User: The target is a phosphoesterase from Bacillota.

Target sequence: MRLGVISDTHGVLRDEVIKNLEGCDYIIHAGDVGGEEIIKRLDKIARTFVVRGNNDGDSWGIKLPYYKEIEMDETLIYVVHKKDDIPSELREVDLVIYGHSHKYSEERIDNIIYLNPGSCGRKRFSLPLTMAIVDINIDRIDIRKIDIEG

Starting binder sequence: MEIYRYTFEVEGKTYTVDIPGREEGASASFKVGDKIFEVVVAGDRINVTVSTPDGESSTYKKIPPLEVEKVQ

Modelled complex:
Amino acid sequence: MRLGVISDTHGVLRDEVIKNLEGCDYIIHAGDVGGEEIIKRLDKIARTFVVRGNNDGDSWGIKLPYYKEIEMDETLIYVVHKKDDIPSELREVDLVIYGHSHKYSEERIDNIIYLNPGSCGRKRFSLPLTMAIVDINIDRIDIRKIDIEG
Amino acid sequence: MEIYRYTFEVEGKTYTVDIPGREEGASASFKVGDKIFEVVVAGDRINVTVSTPDGESSTYKKIPPLEVEKVQ
């Protein structure tokens, strides 16, 4: 099971991001999409799970869930835009995916992986553009950080 | 605080690490070359993450340790 994991596109979907998402079984977008057209383009590549970010307040964005629980091959995934909105108790969750900060981060706390894929849309300050590819197997999770040139 | 030495195998190689405790979530890390190993207690098993500076990581779940011994 291969997941393309992105966040904080803010209305920009770069060709390099699209290329890295090709061949994924699913796409996860951790919010701040910046336009319904982004979701439509991602859905043409693979089934896309999207959560609502702070800046997704338009008529299409208010339809997005604030969080999503996804199960893939016995791996439980929790998706939410802000790290502060992660529940204090996460029963049987293996992987938490969030965004907001635009900074790539991978942490392990109490046997839960916390992944922020960073931002892959509009370049902000000196922060690099990034995304993640996550390969999920029964007893193994592989994560690859991908730097996007833009 | 009690320290336990865990011996385990990942990808055909044997490693040891000293972990301060045996409770769920007790952890330690060490480095071999450019690889960082993070070992976290998960019941009677361990989860082992192997990561590199280039942003790749693999988490091996529910590894049974080959040996666990209390170290004074």

All structures and binding effects here are computer predictions rather than measurements. What happens with Y to D at binder position 60, together with K to R at position 61?

Model: The pair is computed to be strongly unfavorable. In the starting binder, Y60 lies against target R140 and hydrogen-bonds to it, while loop residue K61 forms a salt bridge with target D94 and a backbone hydrogen bond with target D139. The new design has no reliable bound structure, so its contacts are unknown, and this design alone cannot separate the two changes.

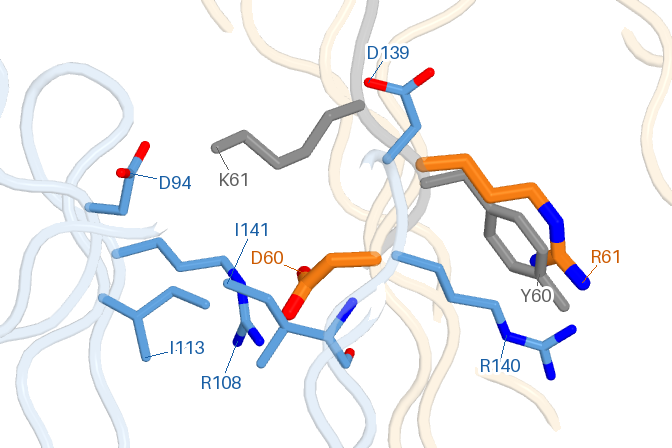
Y to D at position 60 and K to R at position 61 are overlaid on the earlier pose, with old side chains gray, new ones orange, and target residues including D94, D139 and R140 blue. Throughout, dashed lines are the polar contacts of just the one model drawn; the discussion ignores those that don't recur across predictions.

User: What about E to Y at position 38 with T to F at position 59?

Model: This design is computed to be unfavorable relative to the start. Binder E38 only grazes target R108, but binder T59 hydrogen-bonds to that arginine, rests against target I113 and pairs its backbone with target I141. Phenylalanine may fit poorly there, although the design cannot be placed dependably and either change could be responsible.

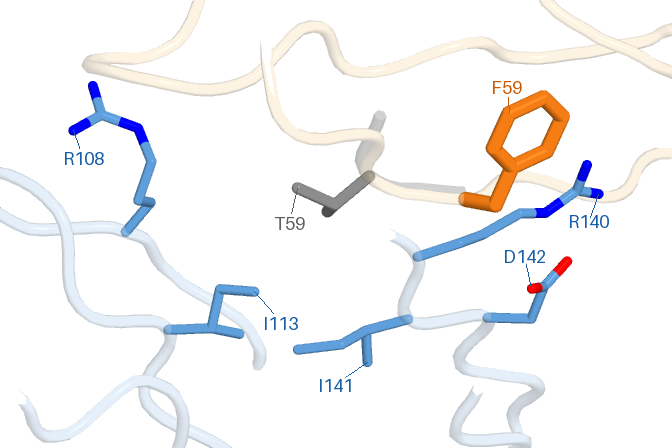
T to F at position 59 is shown with target R108, I113 and I141.

User: And T to V at position 7?

Model: It is computed to be neutral. Neither side chain makes lasting contact with the target from this site in the binder's first strand.

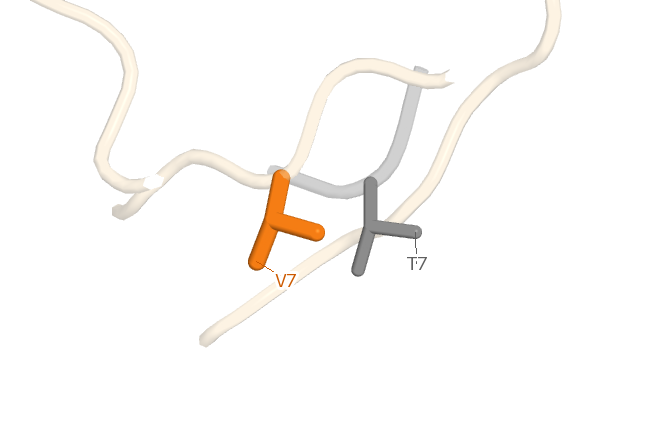
T to V at position 7 is shown, with no target residue nearby.

User: How does A to T at position 26 fare?

Model: This too is computed to be neutral. Both residues, in the binder's third strand, lie clear of the target, and the start remains the best design so far.

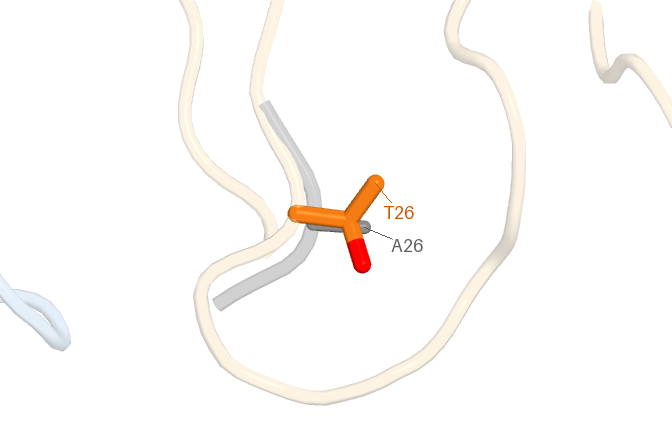
A to T at position 26 is shown, with no target residue close enough to draw.

User: What does E to Y at position 56 do?

Model: The change is computed to be favorable, giving the best design so far. It lies in the binder's sixth strand, which pairs with a target strand. Glutamate touches only target R144, whereas tyrosine lies against both R144 and D142. Broader coverage may help, as may removing a negative charge near the target's aspartate.

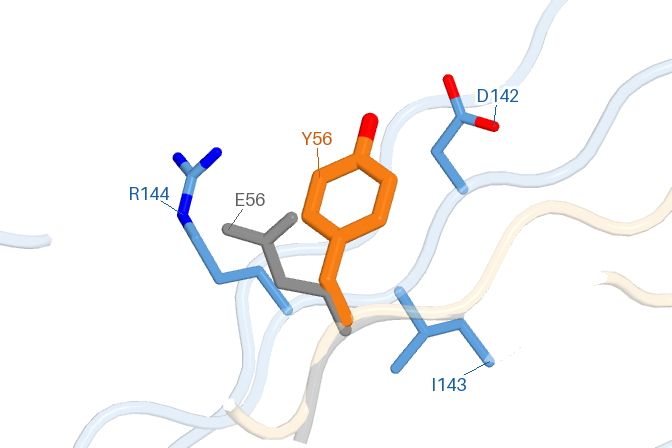
E to Y at position 56 appears beside target D142 and R144.

User: Keeping that tyrosine, what about N to F at position 47?

Model: That is computed to be highly unfavorable. Binder N47, in the fifth strand, hydrogen-bonds to target N111. Phenylalanine still touches N111 but cannot make that bond, suggesting that a bulky nonpolar ring is a poor substitute for a polar partner here.

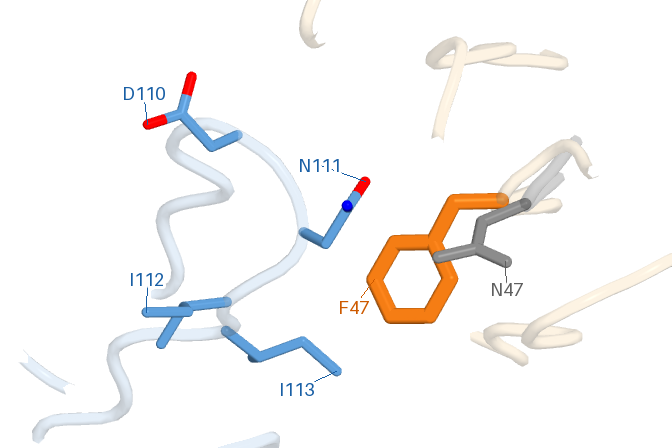
N to F at position 47 is shown near target D110 and N111.

User: What comes of T to Q at position 49 plus S to M at position 57?

Model: Together they are computed to be strongly unfavorable. Binder T49 and S57 both hydrogen-bond to target R108, and S57 also bonds to target E106 and the backbone of target I143. No trustworthy complex emerges afterward. Longer side chains may disrupt this compact polar network, but their separate effects are unknown.

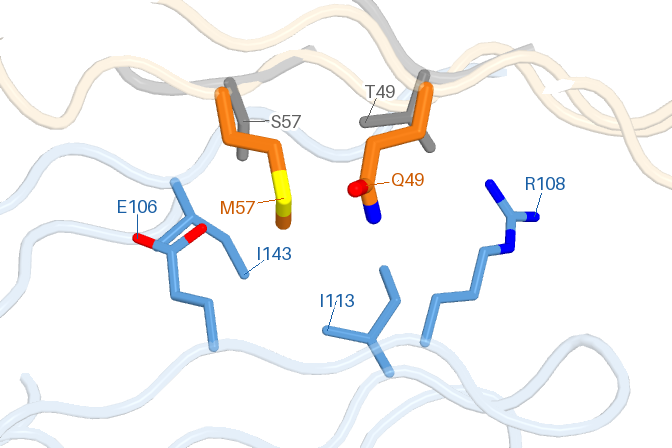
T to Q at position 49 and S to M at position 57 appear with target E106, R108 and I143.

User: And A to L at position 42?

Model: Leucine here is computed to be unfavorable. Alanine, in the binder's fourth strand, just brushes target N111. Leucine presses against it, and binder K61 gains contact with target I141. The extra contact does not pay, perhaps because a large hydrophobic group suits the polar asparagine poorly.

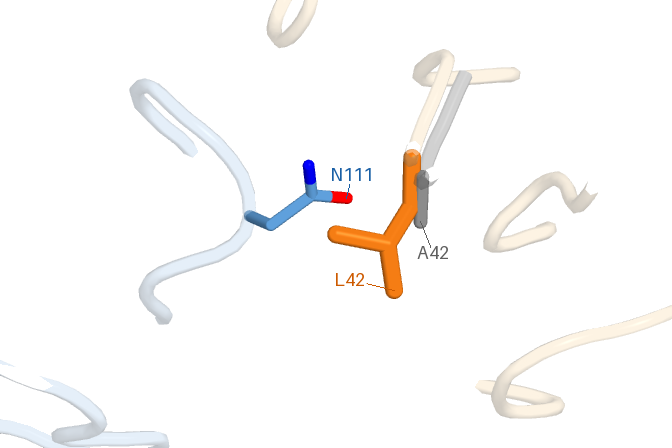
A to L at position 42 is shown beside target N111.

User: How about E to L at position 38 with E to N at position 67?

Model: The combination is computed to be favorable, and both changes join the best design so far. In the fourth strand, leucine settles against target R108, which glutamate hardly reaches, plausibly using the arginine's hydrocarbon stretch. Position 67, in the seventh strand, has no persistent target contact before or after. The contacts point toward position 38, but neither change is tested alone, and both remove negative charge.

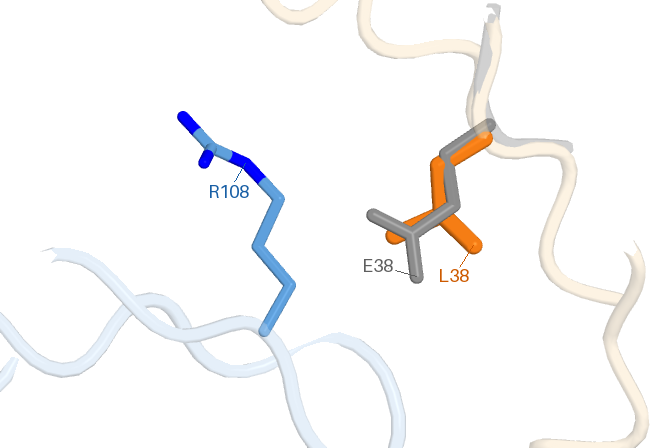
E to L at position 38 appears with target R108.

User: From there, what does L to F at position 38 do?

Model: The swap is computed to be neutral, so leucine stays. Both side chains lie against target R108, suggesting that either an aliphatic or an aromatic surface serves.

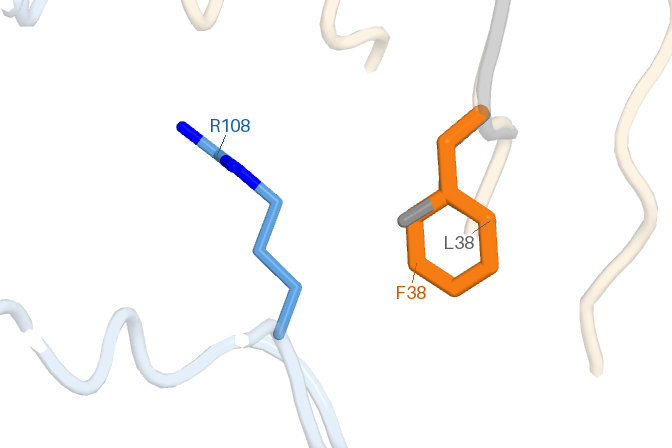
L to F at position 38 is shown next to target R108.

User: What about N to S at position 47 and Y to N at position 56?

Model: This pair is computed to be neutral and is not carried forward. Serine preserves the hydrogen bond to target N111, while the new asparagine touches target R144 but not D142. Elsewhere, binder K62 gains contact with target D139, and binder E24 loses its bond to N111. Each change may be tolerated, or their effects may offset.

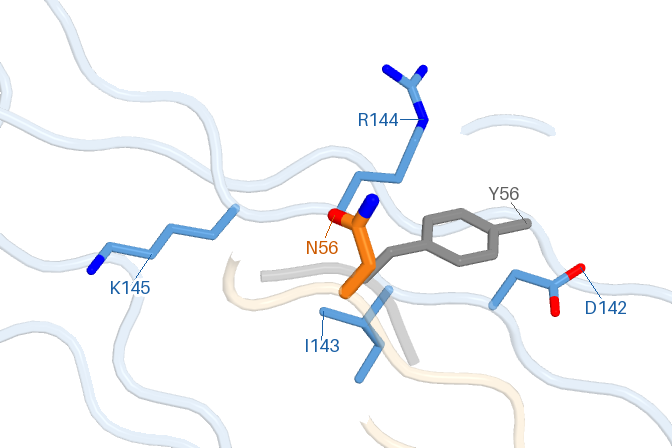
Y to N at position 56 appears with target D142 and R144.

User: How does T to I at position 59 turn out?

Model: It is computed to be strongly unfavorable. Isoleucine keeps the backbone bond to target I141 and touches target R108, I113, I141 and I143, but loses threonine's hydrogen bond to R108. Even with a salt bridge gained between binder E11 and target R140, the design suffers. The hydroxyl probably matters more than added hydrophobic contact.

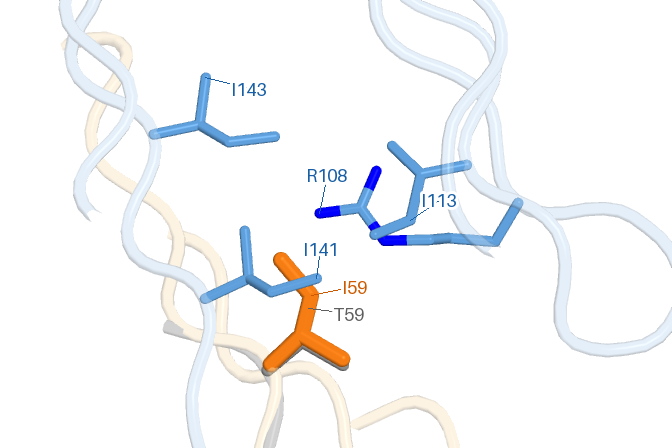
T to I at position 59 is shown among target R108, I113, I141 and I143.

User: And V to A at position 40?

Model: Alanine is computed to be favorable and enters the best design so far. Valine, in the fourth strand, sits against target N111, whereas alanine scarcely reaches it. Meanwhile, binder S58 gains a hydrogen bond to target R140, and binder K61 gains contact with target I141. Less bulk may let the paired strands settle better.

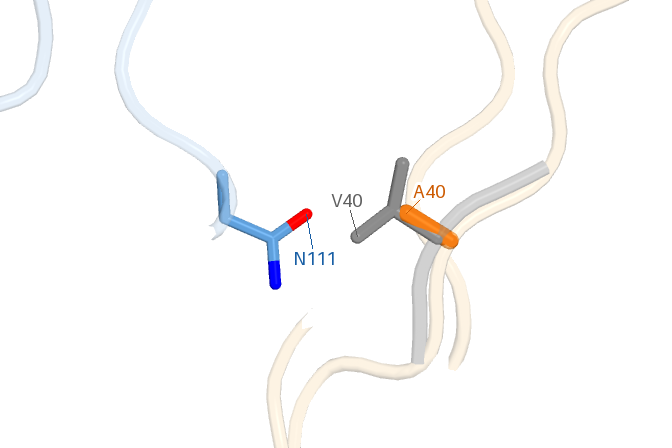
V to A at position 40 appears beside target N111.

User: What happens with T to I at position 59 and Y to K at position 60?

Model: The design is computed to be highly unfavorable. Isoleucine again loses the hydrogen bond to target R108. Lysine replaces a ring resting on target R140 with a positive charge close to that arginine. Repulsion is plausible, but isoleucine alone already carries a large penalty, so lysine's share is unclear.

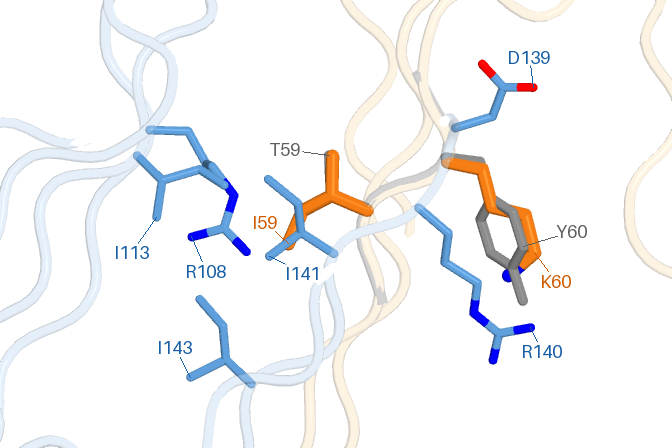
T to I at position 59 and Y to K at position 60 are shown with target R108, I113 and R140.

User: What about A to V at position 40 with Y to K at position 56?

Model: These changes are computed to be unfavorable. Valine returns to target N111, and the contacts gained with alanine disappear, as does binder E24's bond to N111. Lysine still touches target R144 but loses target D142, which tyrosine both touches and hydrogen-bonds to in the best design so far. Restoring valine probably contributes, while lysine's own effect is not isolated.

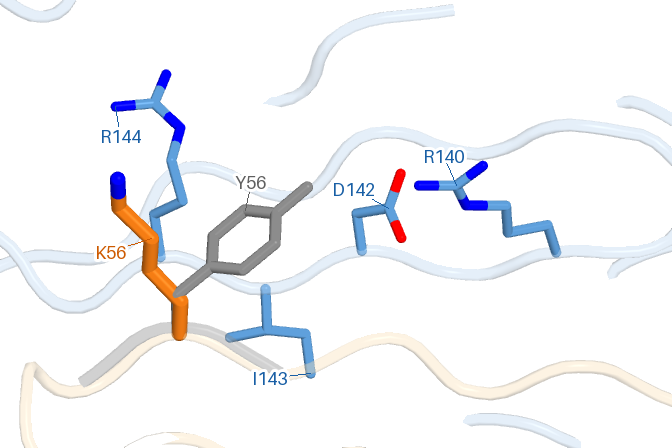
Y to K at position 56 appears near target D142 and R144.

User: And T to Q at position 49 with T to K at position 59?

Model: The result is computed to be strongly unfavorable. Both binder threonines hydrogen-bond to target R108, and with them replaced, the bound arrangement is too uncertain to read. Extra length and a positive charge near the arginine are possible causes.

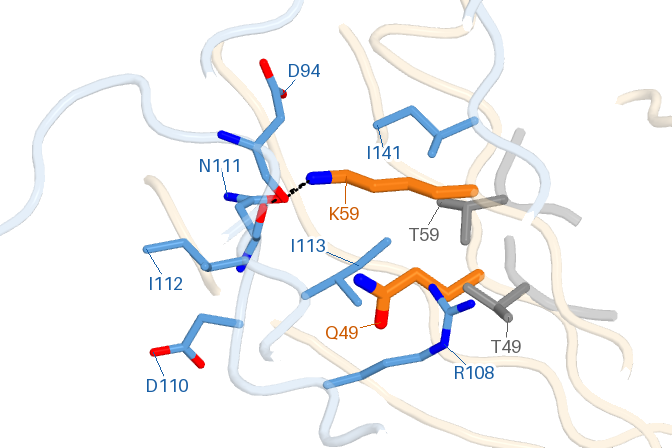
T to Q at position 49 and T to K at position 59 are shown with target R108, I113 and I141.

User: What does K to R at position 61 do by itself?

Model: Alone, it is computed to be neutral, so lysine stays. Arginine retains the salt bridge to target D94 and the backbone bond to target D139. It adds hydrogen bonds to target T75 and the backbones of target N137 and I138, and the contacts do not explain why these bring no gain. Its tolerance suggests that Y to D at position 60 drives the first design's loss, though the backgrounds differ.

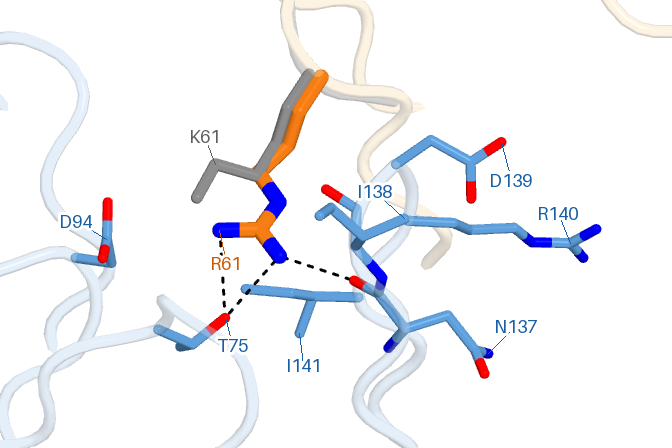
K to R at position 61 appears with target T75, D94 and D139.

User: Which design is best overall?

Model: It combines E to L at position 38, V to A at position 40, E to Y at position 56 and E to N at position 67. Relative to the start, it is computed to be strongly favorable, and its interface is predicted with confidence.

Final binder sequence: MEIYRYTFEVEGKTYTVDIPGREEGASASFKVGDKIFLVAVAGDRINVTVSTPDGYSSTYKKIPPLNVEKVQ

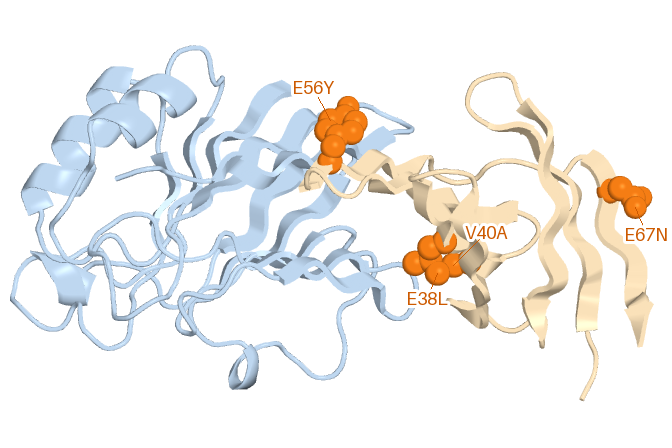
The whole complex shows the target in pale blue and the binder in pale orange, with side chains that differ from the start as orange spheres.

User: What does this target want from a binder?

Model: The predictions favor a binder strand running along target residues 139 to 145, held by backbone hydrogen bonds from binder positions 55, 57, 59 and 61. Around target R108, they favor small hydroxyl side chains at binder positions 49, 57 and 59, with the clearest evidence for T59, and accept leucine or phenylalanine at position 38.

On the binder, tyrosine is preferred to glutamate at position 56, although asparagine is tolerated alongside serine at position 47. Y60 appears worth keeping against target R140, and either lysine or arginine at position 61 pairs with target D94. Near target N111, the predictions favor a small hydrogen-bonding residue at position 47 and alanines at positions 40 and 42.

They argue against hydrophobic bulk around target N111 and against trading the hydroxyl at position 59 for more nonpolar contact. Less certainly, since these changes come only in pairs, they discourage long side chains at positions 49 and 57 and charged ones at position 60.